Substitutions in a nanobody directed at FlgN

The target is the flagellar biosynthesis protein FlgN from Idiomarina.

Target sequence: MTPITEVLEQMSQALEQLQQCQQQELTAVVNRQHQSVAELAEVKASLLSQLAEFDSFLAEHPERQQLSTDEVLSERVAQLRSTLAEVKRQSDVNEHVVTRTLANIDQLKHEIVRQASHARGDALTYNAKGKIR

Starting nanobody, numbered sequentially along the chain: EVQLVESGGRLVRTGGSLRLSCAASGFVSLIEAMGWFRQAPGKEREVVAAINGFTDSTWHADFVKGRFTISRDNAKNTVYLQMNSLKPEDTAVYYCAASETDGSESSYRYWGQGTQVTVSS

All structures here are computed models, and the binding outcomes drawn from them are predictions rather than measurements.

1. The first candidate has tyrosine in place of Phe54 and aspartate in place of Thr55, both in the binder's CDR2 loop. It is a far poorer predicted binder than the starting design, which remains the running best. Binder Phe54 originally packs against target Arg64, Leu67 and Ser68, while Thr55 only grazes target Gln65, Ser68 and Thr69. The substitutions add a hydroxyl to the ring and a negative charge beside it. The candidate cannot be placed reliably on the target, and this comparison does not separate their effects.

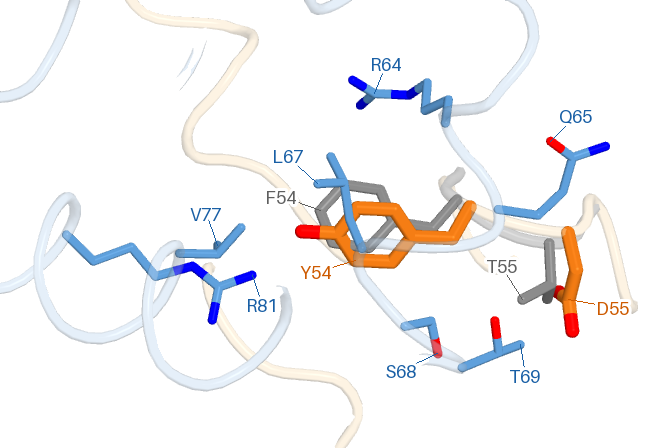
Tyrosine in place of Phe54 and aspartate in place of Thr55, overlaid on the earlier pose, with old side chains gray, new ones orange, and target Arg64, Gln65, Leu67, Ser68, Thr69 and Arg81 blue. Each close-up shows one of several predicted models, with close polar atoms joined by dashes; some don't hold up in repeat predictions, and the text doesn't count them.

2. With glycine in place of Ser29 in CDR1, predicted affinity falls. The serine hydrogen-bonds to target Asp55, makes backbone hydrogen bonds with Asp55 and Arg64, and rests against Asp55, Leu58 and Ala59. Glycine removes the side chain and frees the backbone, which may loosen the loop in this particular design, although there is no dependable model of the new contacts.

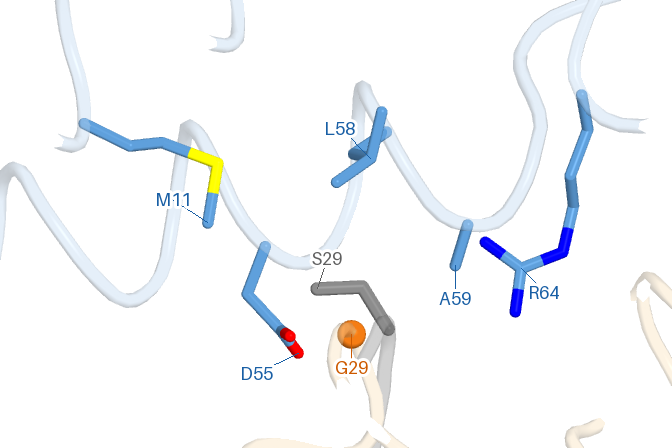
Glycine in place of Ser29, overlaid on the earlier pose beside target Asp55, Leu58, Ala59 and Arg64.

3. This candidate combines proline in place of Phe27 with tyrosine in place of Ser29, and it ranks far lower. Binder Phe27, also in CDR1, covers a mostly hydrophobic patch formed by target Met11, Leu51, Asp55 and Leu84. Proline offers less surface and restricts the backbone, while tyrosine puts a large ring where a small serine lies close to a target helix. Either could be responsible, and the binding geometry is unresolved.

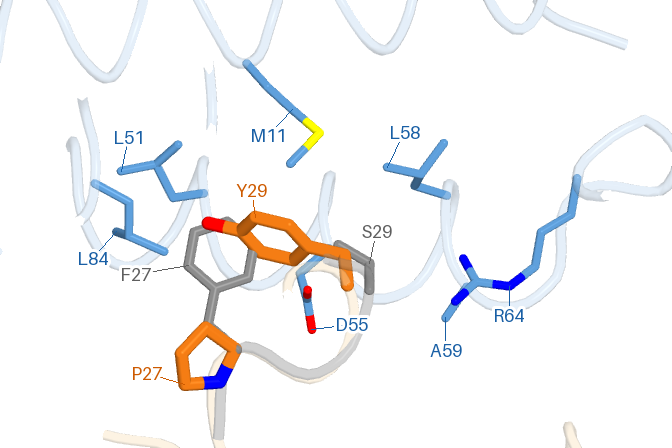
Proline in place of Phe27 and tyrosine in place of Ser29, overlaid on the earlier pose with target Met11, Leu51, Asp55, Leu58, Ala59 and Leu84.

4. Serine in place of Asn52 in CDR2 has a strongly negative predicted effect. The asparagine makes only glancing contact with target Ser68, and the candidate has no reliable bound position. The contacts do not explain a loss this large.

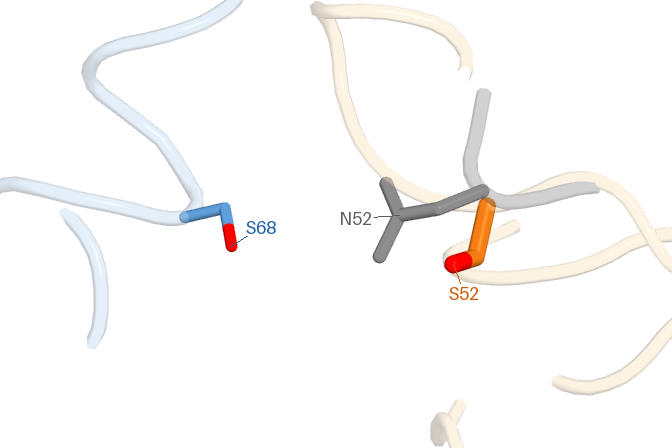
Serine in place of Asn52, overlaid on the earlier pose near target Ser68.

5. Aspartate in place of Glu32 in CDR1, together with tyrosine in place of Asn52, gives a much lower predicted affinity. Binder Glu32 hydrogen-bonds to target Ser68 and forms a salt bridge with target Arg81. Aspartate keeps the charge but is shorter by a methylene group and may not reach these partners, while tyrosine adds considerable bulk to CDR2. The modeled complex is too uncertain to show which matters.

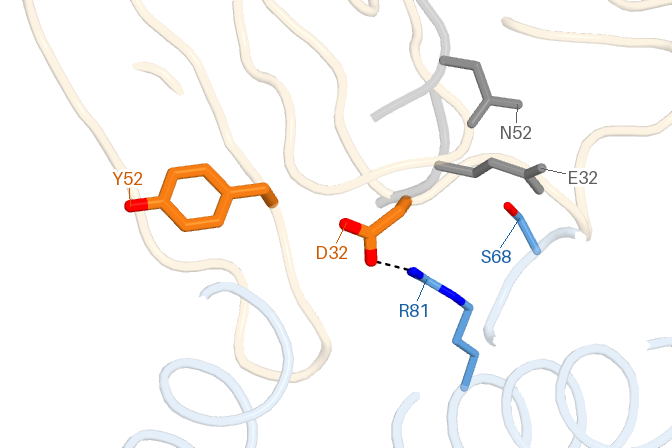
Aspartate in place of Glu32 and tyrosine in place of Asn52, with target Ser68 and Arg81.

6. When the binder has leucine in place of Phe54, predicted affinity falls sharply. Leucine is still hydrophobic, but it lacks the broad, flat ring that lies against target Arg64, Leu67 and Ser68. No trustworthy new contacts emerge, yet the result suggests that this site depends on shape as well as hydrophobicity.

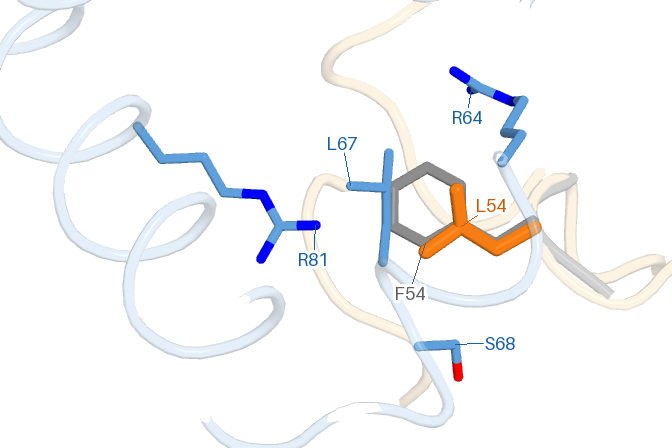
Leucine in place of Phe54, overlaid on the earlier pose with target Arg64, Leu67, Ser68 and Arg81.

7. Isoleucine in place of Val28 in CDR1 and methionine in place of Phe54 make a far poorer predicted binder. Binder Val28 has a backbone hydrogen bond to target Asp55, which isoleucine could in principle keep. Methionine exchanges the ring at position 54 for a flexible chain. Loss of the ring would agree with candidate 6, but the placement is uncertain and neither substitution is tested alone.

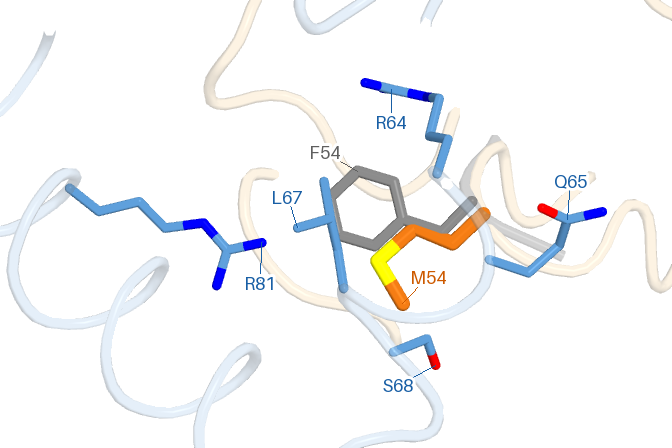
Methionine in place of Phe54, overlaid on the earlier pose with target Arg64, Gln65, Leu67, Ser68 and Arg81.

8. A candidate with only aspartate in place of Thr55 ranks lower. The threonine brushes target Gln65, Ser68 and Thr69, none of which offers a positive charge. A carboxylate here might lose water without adequate compensation, though its contacts cannot be assigned. The loss is smaller than in candidate 1, suggesting that tyrosine adds to the penalty in that particular pairing.

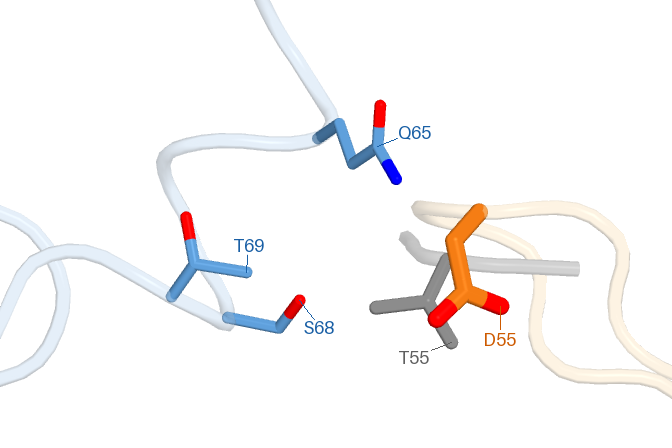
Aspartate in place of Thr55, with target Gln65, Ser68 and Thr69.

9. The predicted effect of lysine in place of Phe54 is strongly negative. Lysine removes the ring that packs against target Arg64, Leu67 and Ser68, and it would bring a positive charge near target Arg64 and Arg81. Lost packing and repulsion are both plausible causes, but no convincing complex is available to distinguish them.

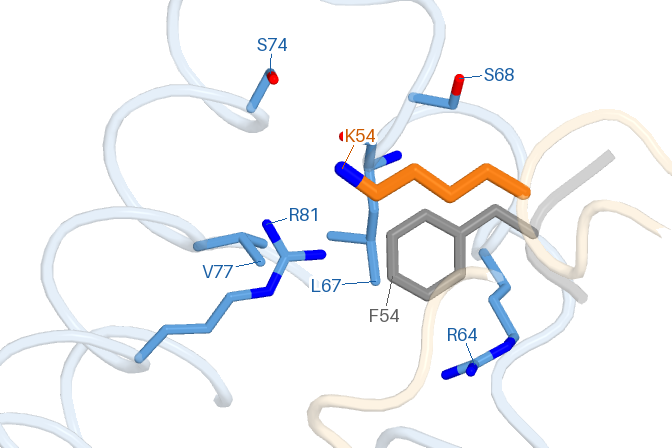
Lysine in place of Phe54, overlaid on the earlier pose with target Arg64, Leu67, Ser68, Val77 and Arg81.

10. With aspartate in place of Phe27, the nanobody ranks far lower. A short, charged side chain is a poor match for target Met11, Leu51 and Leu84, and it may also be repelled by target Asp55. Although the candidate's position on the target is uncertain, the likely lesson is that this patch needs a large nonpolar partner.

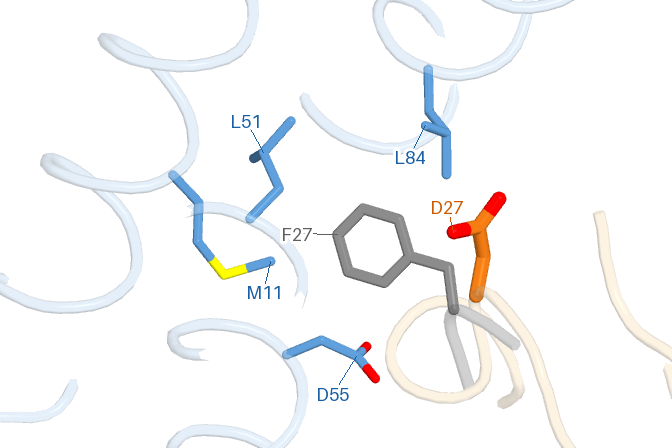
Aspartate in place of Phe27, overlaid on the earlier pose with target Met11, Leu51, Asp55 and Leu84.

11. Aspartate in place of Gly53 in CDR2 makes predicted affinity fall steeply. The glycine has a backbone hydrogen bond to target Arg64. An acidic residue might seem suited to a neighboring arginine, but a backbone contact does not mean that a side chain would point toward it. The charge may instead disturb the loop, an inference that the poorly defined complex cannot confirm.

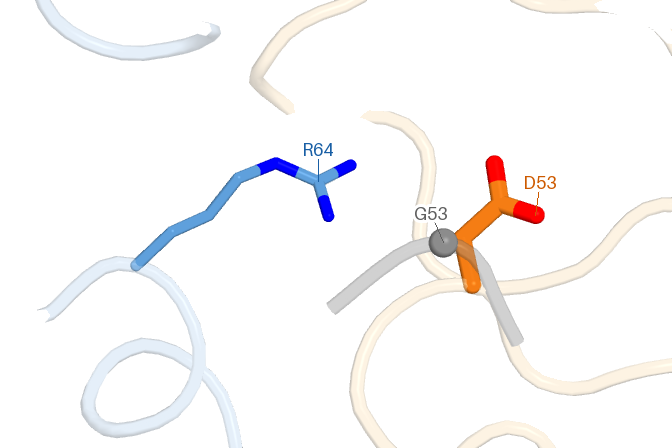
Aspartate in place of Gly53, with target Arg64.

12. The candidate with glutamine in place of Ser29 is a much poorer predicted binder. Glutamine can form hydrogen bonds, but it needs more room than serine occupies against target Asp55, Leu58 and Ala59. Its own contacts are unresolved, though crowding would fit both this result and candidate 3. The starting design is still the running best.

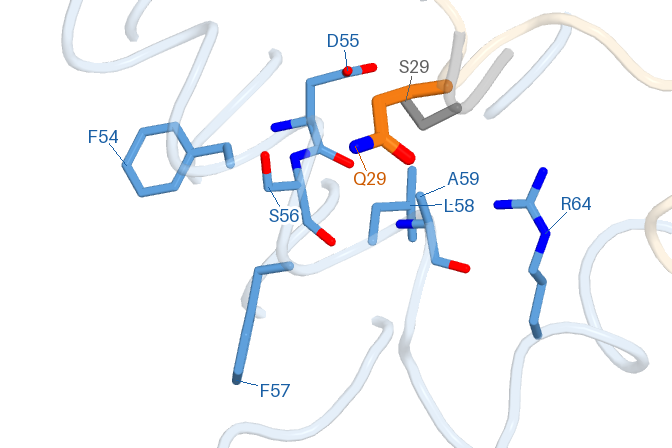
Glutamine in place of Ser29, overlaid on the earlier pose with target Asp55, Leu58, Ala59, Arg64 and their neighbors.

13. With leucine in place of Gly53, predicted affinity rises, and this candidate becomes the running best. Leucine keeps the backbone hydrogen bond to target Arg64 and adds no contact, so its own interactions do not explain the gain. Next to it, binder Phe54 now makes a backbone-to-backbone hydrogen bond with target Gln65 and no longer packs against Arg64, suggesting that the loop settles differently. Since leucine fits, the penalty for aspartate probably reflects charge or polarity more than size.

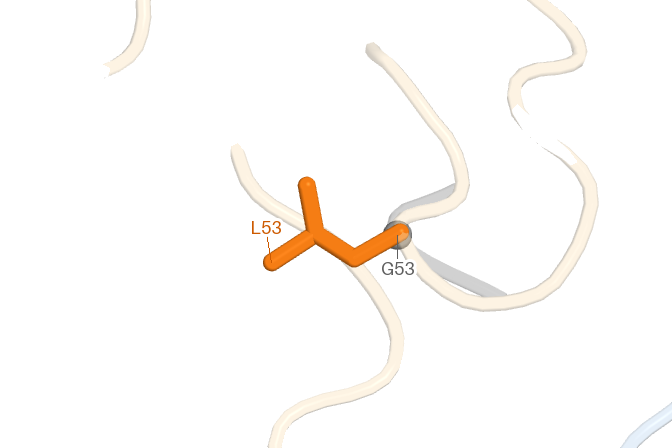
Leucine in place of Gly53, with no target residue near enough to be drawn.

14. Tyrosine in place of Phe54 and glutamine in place of Thr101 in CDR3 together have a positive predicted effect. Both join Leu53 in the running best. Binder Tyr54 retains the packing against target Leu67 and Ser68 and the backbone bond with Gln65, and it adds a hydrogen bond to target Arg81. Binder residue 101 only skims Arg81 before and after. The new bond is a plausible source of the gain, but neither substitution is isolated. Unlike in candidate 1, the tyrosine here is flanked by Leu53 and Thr55.

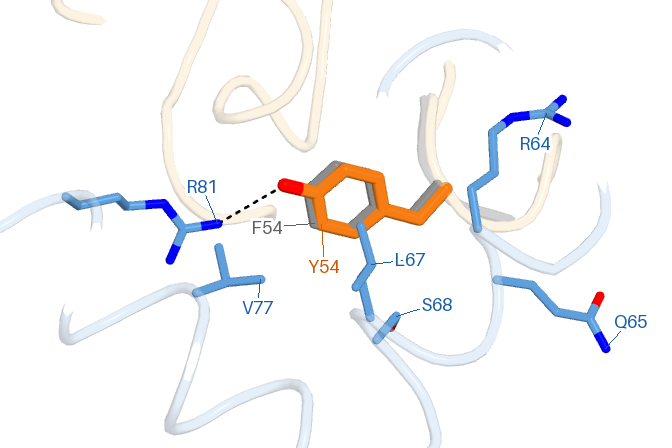
Tyrosine in place of Phe54, with target Arg64, Gln65, Leu67, Ser68, Val77 and Arg81.

15. Glycine in place of Ser29, made in this running best, gives a better predicted binder and is carried forward. Glycine keeps a backbone hydrogen bond to target Asp55 but gives up the serine's side-chain bond and its packing against Asp55, Leu58 and Ala59. These losses do not explain a gain, although greater backbone freedom may let CDR1 sit more comfortably in the altered binder. The same substitution ranks lower in candidate 2, so its predicted effect depends on the surrounding sequence.

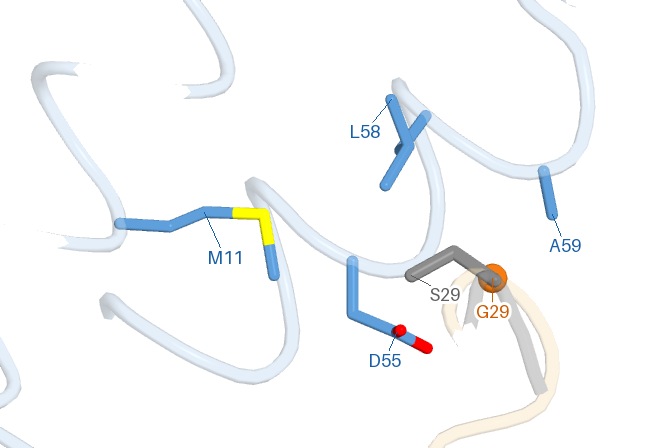
Glycine in place of Ser29, with target Met11, Asp55, Leu58 and Ala59.

Candidate 15 is the best design overall. It carries Gly29, Leu53, Tyr54 and Gln101, its interface is modeled with confidence, and its predicted affinity is far higher than that of the starting nanobody.

Final sequence: EVQLVESGGRLVRTGGSLRLSCAASGFVGLIEAMGWFRQAPGKEREVVAAINLYTDSTWHADFVKGRFTISRDNAKNTVYLQMNSLKPEDTAVYYCAASEQDGSESSYRYWGQGTQVTVSS

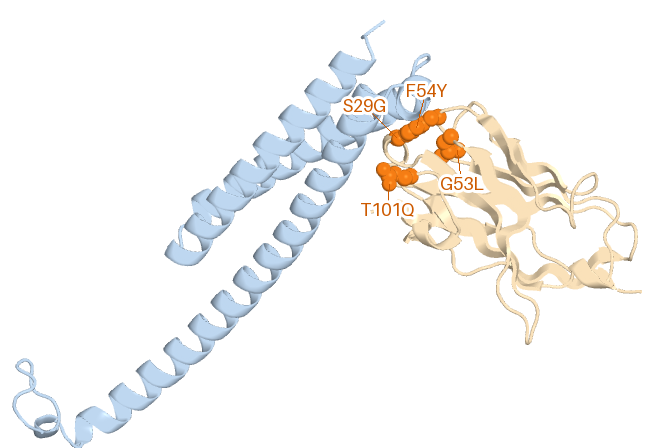
The whole final complex, with the target pale blue, the binder pale orange and the side chains that differ from the start shown as orange spheres.

Against FlgN, the predictions favor a binder with an aromatic anchor in each of CDR1 and CDR2. Binder Phe27 covers target Leu51, Asp55 and Leu84, while Tyr54 lies against target Leu67 and Ser68 and hydrogen-bonds to Arg81. Around these rings, backbone hydrogen bonds join binder Val28 and Gly29 to target Asp55, Leu53 to target Arg64, Tyr54 to target Gln65, and Leu30 and Glu100 to target Arg81. Acidic side chains have a place where they find partners: binder Glu32 hydrogen-bonds to target Ser68, and binder Asp56 forms a salt bridge with target Arg64, although the like charge of binder framework Arg72 lies near that arginine.

The predictions also favor a small residue at binder position 29, with glycine preferred once Leu53, Tyr54 and Gln101 are present, along with leucine at 53 and retention of Asn52 and Thr55. They disfavor long or bulky side chains at 29, aspartate at 27, 53 or 55, and loss of the aromatic ring at 54.